User: The target is Cys-tRNA(Pro)/Cys-tRNA(Cys) deacylase from bacteria.

Target sequence: MAKAKKTNVIRKLDQQKIPYTEMTLPEDFTAHSSEDVAEILGINPDQQFKTLVTHGKSKDHYVFLVPVNHELDLKLAAAAVGEKNIHMIAQKDLEPLTGYIHGGCSPIGMKKAFPTIIDASAQNYETIIFSAGKRGFLVEAPVNDLEKVIAQLDFADILF

Starting nanobody, numbered sequentially: QLQLVESGGGLVQPGGSLRLSCEASGFTVSSYVMAWYRQAPGKQRELVAFISPRGKAFYADSVKGRFTISRDNAKNTVYLQMNSLRPEDTAIYYCAKFNVYERSDDEQYWGKGTPVTVSS

Structure prediction before any mutation:
Amino acid sequence: MAKAKKTNVIRKLDQQKIPYTEMTLPEDFTAHSSEDVAEILGINPDQQFKTLVTHGKSKDHYVFLVPVNHELDLKLAAAAVGEKNIHMIAQKDLEPLTGYIHGGCSPIGMKKAFPTIIDASAQNYETIIFSAGKRGFLVEAPVNDLEKVIAQLDFADILF
Amino acid sequence: QLQLVESGGGLVQPGGSLRLSCEASGFTVSSYVMAWYRQAPGKQRELVAFISPRGKAFYADSVKGRFTISRDNAKNTVYLQMNSLRPEDTAIYYCAKFNVYERSDDEQYWGKGTPVTVSS
């Protein structure tokens, strides 16, 4: 049994001395929906953000964070990053591109830096909650500190 | 101060039913995620079911459809109704107060357990 190894997310937060709180879902019981996760952890689903990886016409990749109970507006997303069209990547491409598996994708600590847009609603909170880089692990961190660990970070209205 | 007392275990034939009870003191069960775990001889403890503060129930795949977790807030008690029992359900069953804020620390919040044996 290895002690719980820090994820890349936690390592980067520690390196920047960002105050965060870790939250864990029950080990043997994976929640099936974002609503179940929020229910289990006792958190506000408007404050929990999912990480969506996309590509544009030029095959460049872009990362969007939206509340788990909302959907990304692809036209607003495209406008926010200066693309004509934005498409979700195929699920099979997620791990080779980011180093994260489905259900554990974080905006922090990806294999490559990508332009990242967080929905503007995040600015209504002091902290937001997002993946700590593996399934069942979440982290709550100050919104204003995220620029220290996410290169090319901006905020925009991107919800459908 | 915190105490969890499990009861209701015993010997039962395959296909039978048991109802486990977990009486809590020192805290209010409806304020926390409350869970049932089980541990068979020579195996690691595994999560069986849990109930959220708002009363939503969640189950491991191996017991889904056969077990029901519930609670009675007036009695500060959590229940596990176990139907259609199988030999593989044989284990010591533990009630636990689940602690989502701390890594792997919910061990300090469960009771002594109640043994369940399912055999002919």

Reply: All structures and outcomes here come from computational prediction, not from measurement.

User: Is V100G predicted to be a neutral swap as far as binding goes?

Reply: Yes, about neutral, so the parent sequence stays. In CDR3, Val100 makes a backbone hydrogen bond with the target's Thr24 and rests against its Leu41. The glycine design has no reliable pose, so contacts cannot explain the tie.

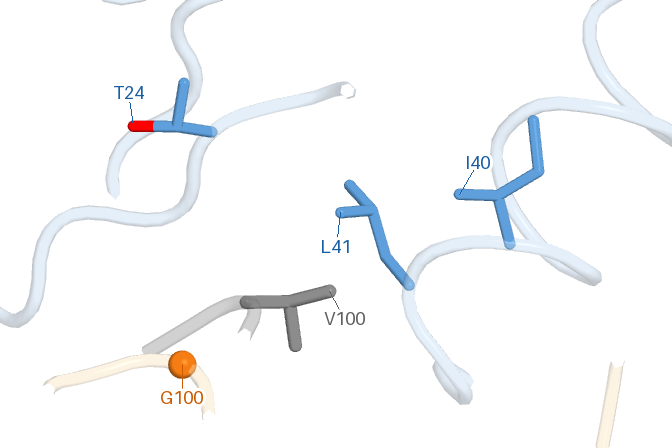
V100G overlaid on the parent's pose, with the old side chain gray, the new residue orange and target Thr24, Ile40 and Leu41 blue. Each close-up shows one of several predicted models, with close polar atoms joined by dashes; a bond that most other predictions lack is treated as absent in the text.

User: Tell me whether S52R leaves predicted binding better or worse than the parent's.

Reply: Worse. Ser52 in CDR2 touches and hydrogen-bonds to target Glu39. The arginine design cannot be placed confidently; its long side chain may not fit, despite the complementary charge.

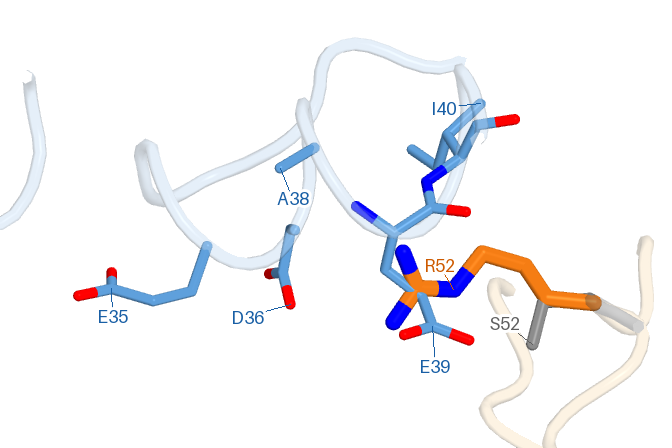
S52R overlaid on the parent's pose, near target Asp36, Glu39 and Ile40.

User: Would V100K be expected to mature affinity?

Reply: No, it erodes predicted affinity. Valine's contacts with target Thr24 and Leu41 give way to an uncertain pose. Since glycine is tolerated, the trouble may be lysine's length or charge beside a hydrophobic patch.

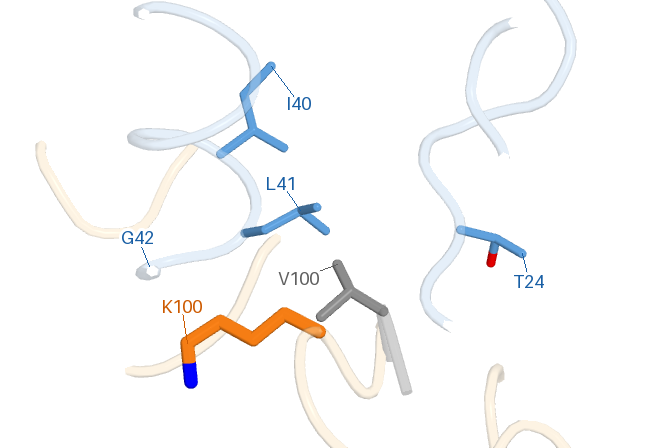
V100K beside target Thr24, Ile40 and Leu41.

User: Would S52E make the binder better?

Reply: Probably not; it looks worse. No dependable pose emerges, but replacing the hydroxyl that bonds to target Glu39 with another acid plausibly causes repulsion.

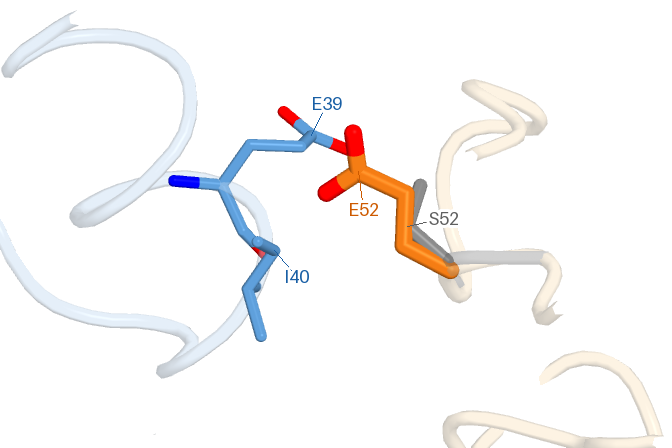
S52E overlaid on the parent's pose, with target Glu39 and Ile40.

User: Does E102K render the binder less effective in the predictions?

Reply: No, far more effective, and this design becomes the parent sequence. Glu102 in CDR3 has no consistent target contact, whereas Lys102 lies against target Glu22 and forms a backbone hydrogen bond with it. The binder's Phe98 also gains contact with target Leu25. Removing a negative charge near Glu22 may let the backbones pair.

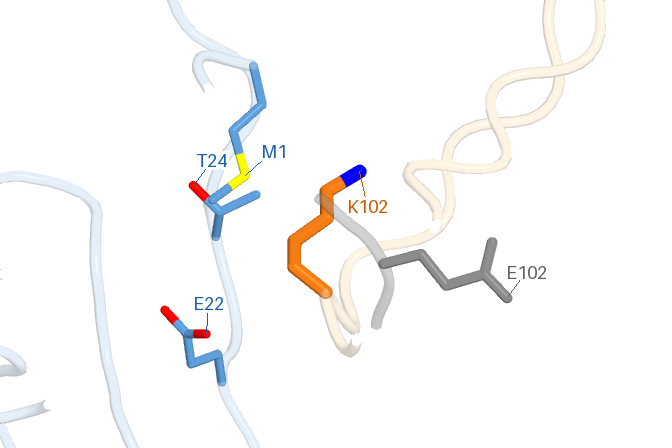
E102K with target Met1, Glu22 and Thr24.

User: Does F98V make this a weaker binder, as modelled?

Reply: No, predicted binding is essentially unchanged, and Phe98 stays. This CDR3 ring touches target Thr24, Leu25 and Pro26, while valine reaches only Pro26. The binder's Tyr101 gains a hydrogen bond to the backbone of target Leu41, which may compensate.

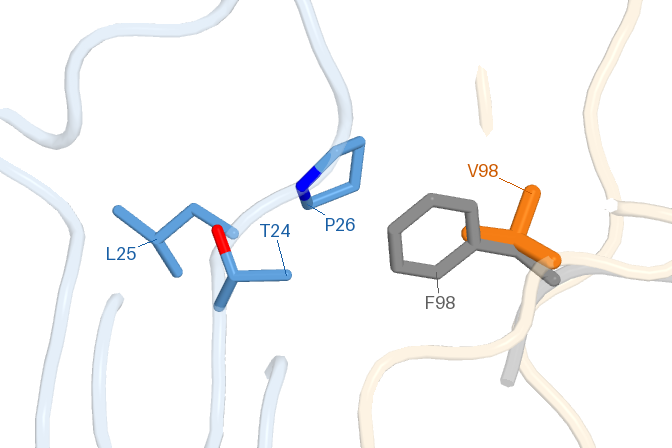
F98V beside target Thr24, Leu25 and Pro26.

User: Is K56T neutral for computed binding?

Reply: No, it's predicted to be detrimental. Lys56 in CDR2 forms a salt bridge with the target's Asp36 and touches its Glu39. Threonine keeps the Glu39 contact and adds a hydrogen bond there, and binder Tyr101 bonds to target Leu41's backbone. Those gains apparently do not replace the salt bridge.

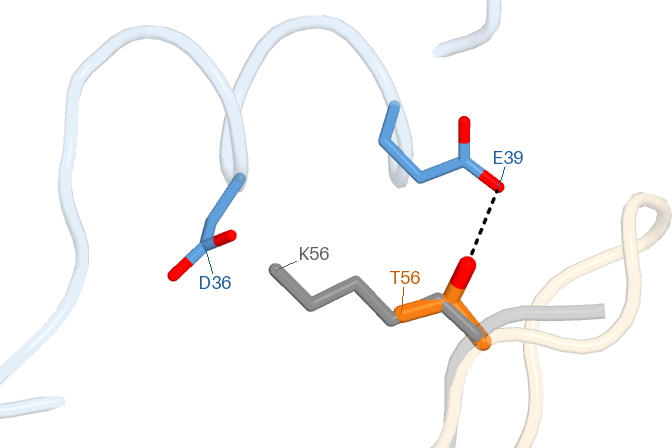
K56T with target Asp36 and Glu39.

User: Does S52T leave modelled binding better or worse?

Reply: Better, so it joins E102K in the parent sequence. Threonine preserves serine's contact and hydrogen bond with target Glu39 and also reaches Ile40. Its extra methyl group probably fills a little hydrophobic space while the hydroxyl keeps its partner.

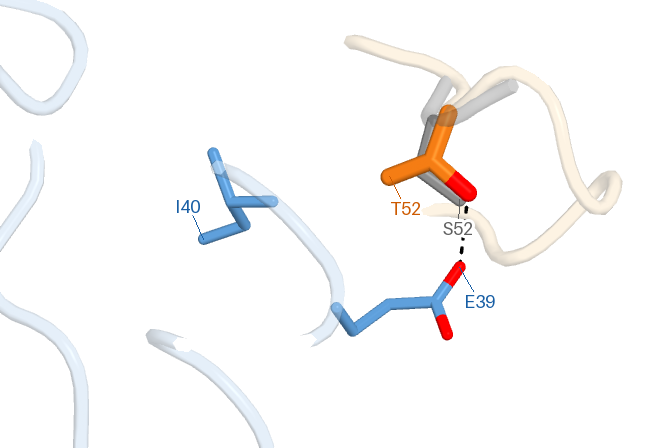
S52T with target Glu39 and Ile40.

User: Would F50E count as an affinity-maturing swap in the predictions?

Reply: No, computed affinity falls sharply. Phe50 in CDR2 nestles among target Pro26, Phe29 and Ile40; glutamate trades these for a hydrogen bond to target His32. Binder Leu47 gains contact with target Phe29, while binder Phe98 loses target Leu25. A charged group seems a poor cover for this nonpolar patch.

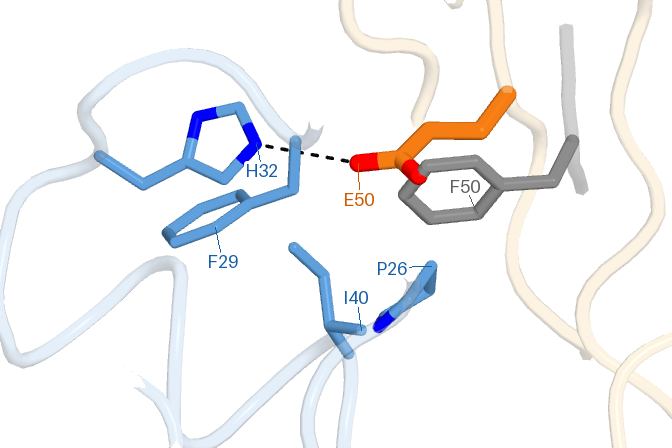
F50E among target Pro26, Phe29, His32 and Ile40.

User: Would T52Y improve the binder?

Reply: Probably not; it looks far worse. Threonine fits against target Glu39 and Ile40, whereas the tyrosine design has no trustworthy pose. Together with arginine and glutamate, this suggests room for only a small side chain.

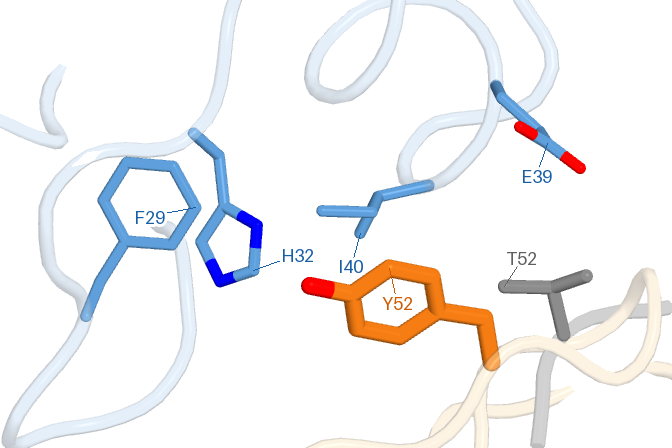
T52Y near target Phe29, His32, Glu39 and Ile40.

User: Is F58W expected to make the binder less effective?

Reply: Yes, far less effective. Phe58 in CDR2 sits against target Phe29, Asp36, Glu39 and Ile40. With tryptophan the placement becomes uncertain, perhaps because the larger ring cannot fit against the target's helix.

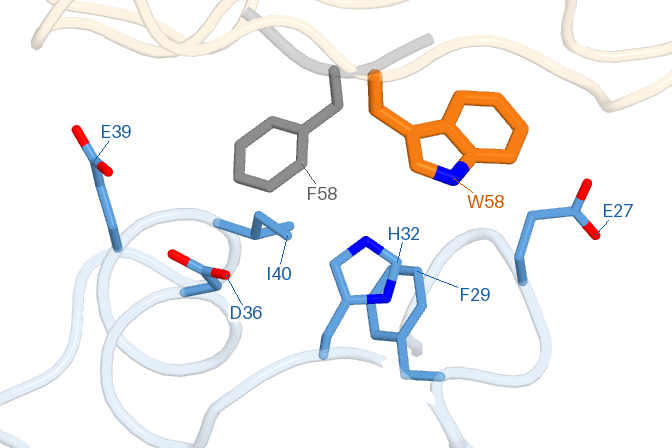
F58W among target Phe29, Asp36, Glu39 and Ile40.

User: Does F98L weaken predicted binding?

Reply: No, it gives a stronger predicted binder and is carried forward. Phenylalanine touches target Leu25 and Pro26 in this parent, and leucine keeps only Pro26. However, the binder's framework now engages target Glu27: Tyr37 touches it and hydrogen-bonds to its backbone, and Arg45 forms a salt bridge. Leucine's shape may permit this approach; smaller size alone cannot explain it, since valine brings no gain in an earlier parent.

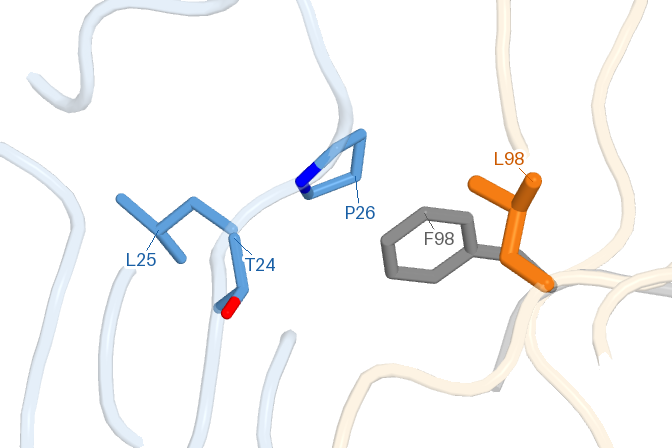
F98L beside target Thr24, Leu25 and Pro26.

User: Is K102D a neutral swap for modelled binding?

Reply: No, it's predicted to be highly detrimental. Lys102 pairs with target Glu22 through the backbone, while the aspartate design finds no convincing pose. Both acids fare much worse than lysine here, consistent with repulsion from Glu22.

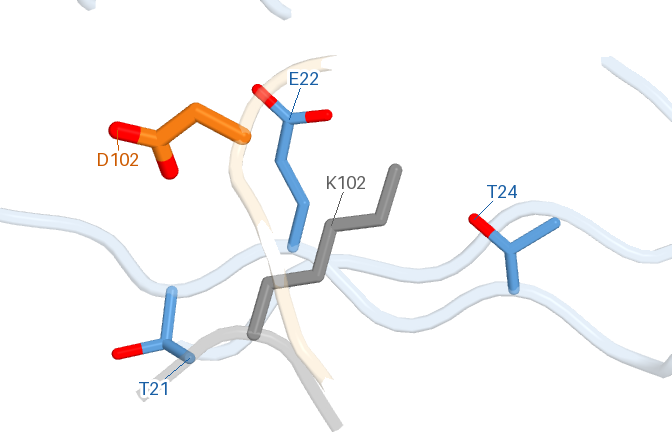
K102D overlaid on the parent's pose, near target Thr21, Glu22 and Thr24.

User: Tell me whether F58R is predicted to bind better or worse than the parent sequence.

Reply: Far worse. The ring's contacts with target Phe29, Asp36, Glu39 and Ile40 give way to an unresolved pose. Although acids lie nearby, phenylalanine's shape and nonpolar surface seem to matter more than a positive charge.

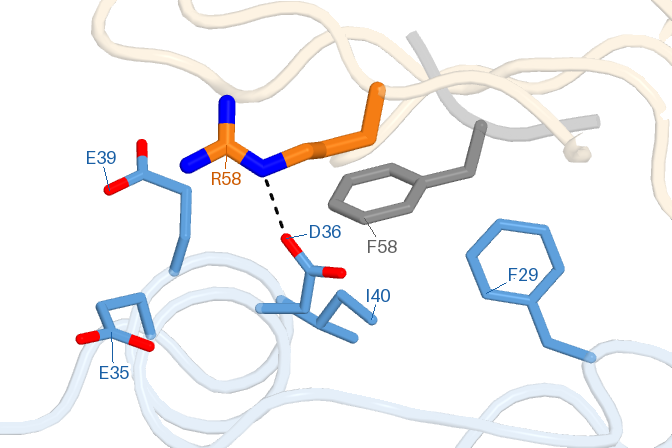
F58R among target Phe29, Asp36, Glu39 and Ile40.

User: Would V100L be expected to mature affinity?

Reply: No, predicted affinity stays about flat, and Val100 remains. Leucine retains the backbone bond to target Thr24 and the contacts with Pro26 and Leu41, and adds Ile40. Binder Tyr101 also bonds to target Leu41's backbone, but Tyr37 and Arg45 of the framework lose target Glu27. The gains and losses may cancel.

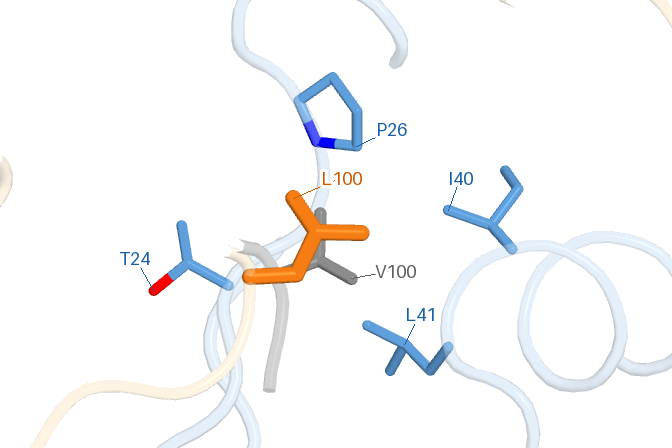
V100L with target Thr24, Pro26, Ile40 and Leu41.

User: Would R103W make a better design?

Reply: Probably not; it looks much worse. Arg103 in CDR3, which forms a salt bridge with target Glu22 in the starting design, only grazes target Thr21 in this parent. Tryptophan hydrogen-bonds to the target's Thr24 backbone and leans on its Leu25 and Pro26. The pose shifts, however, and the framework releases target Glu27, so the new contacts may come at the expense of the overall fit.

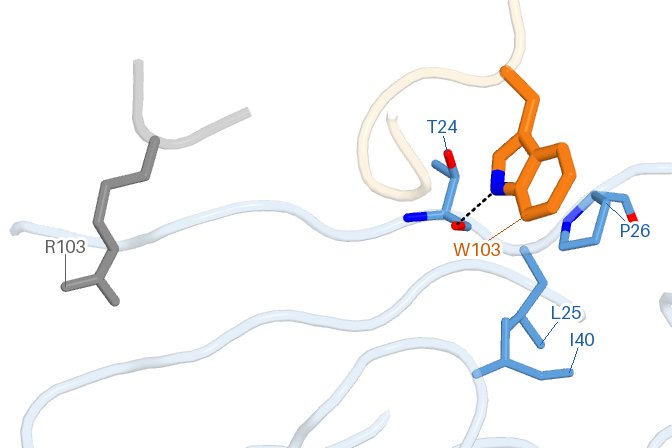
R103W, with the parent overlaid on the new pose, near target Thr24, Leu25, Pro26 and Ile40.

User: Does V100F render the modelled binder less effective?

Reply: Yes, less effective. Phenylalanine keeps valine's backbone bond and contacts, adding packing against target Thr24 and Ile40, while binder Leu47 reaches target Pro26. The framework again loses target Glu27. Leucine at this position loses it too without a net penalty, so the ring's bulk may impose a further cost.

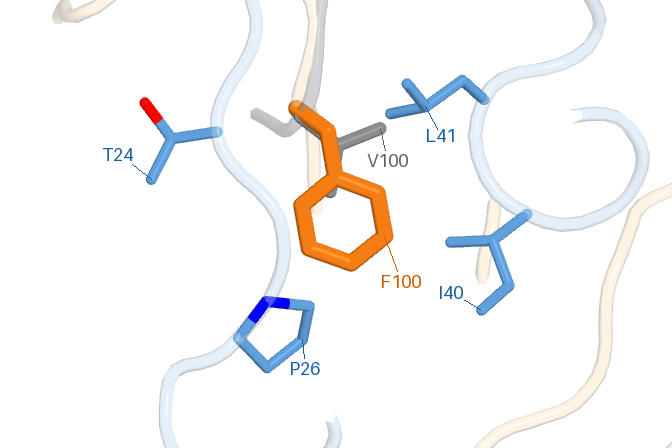
V100F with target Thr24, Pro26, Ile40 and Leu41.

User: Which design ranks best overall?

Reply: The one carrying S52T+F98L+E102K. It ranks far above the start, and its predicted interface is moderately confident.

Final sequence: QLQLVESGGGLVQPGGSLRLSCEASGFTVSSYVMAWYRQAPGKQRELVAFITPRGKAFYADSVKGRFTISRDNAKNTVYLQMNSLRPEDTAIYYCAKLNVYKRSDDEQYWGKGTPVTVSS

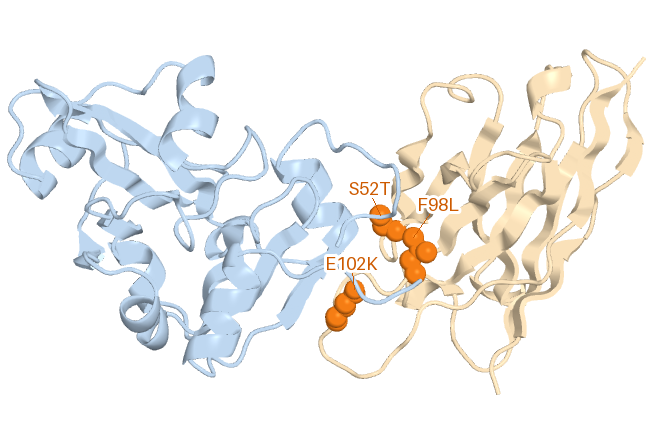
The whole final complex, with the target pale blue, the binder pale orange and the side chains changed by S52T+F98L+E102K as orange spheres.

User: What does this target want from a binder?

Reply: The predictions favor well-fitted hydrophobic side chains over the target's Pro26, Phe29, Ile40 and Leu41, with polar or positive partners for the surrounding acids.

In CDR2, that means phenylalanine at 50 and 58, a small hydroxyl-bearing residue at 52, preferably threonine, and Lys56 opposite target Asp36. Binder Arg54 also pairs with target Glu39, though no swap tests it.

In CDR3, they favor Leu98, accompanied by framework contacts from Tyr37 and Arg45 to target Glu27, and Lys102 along target Glu22. Position 100 accepts valine, leucine or, with an uncertain pose, glycine. The untested Tyr101 touches target Thr21, Met23 and Ile43 and hydrogen-bonds to its Glu140.

The predictions disfavor acids at binder positions 50, 52 and 102, large residues at 52, threonine at 56, tryptophan or arginine at 58, lysine or phenylalanine at 100, and tryptophan at 103. Even on this acidic surface, positive charge appears to help only where the side chain fits.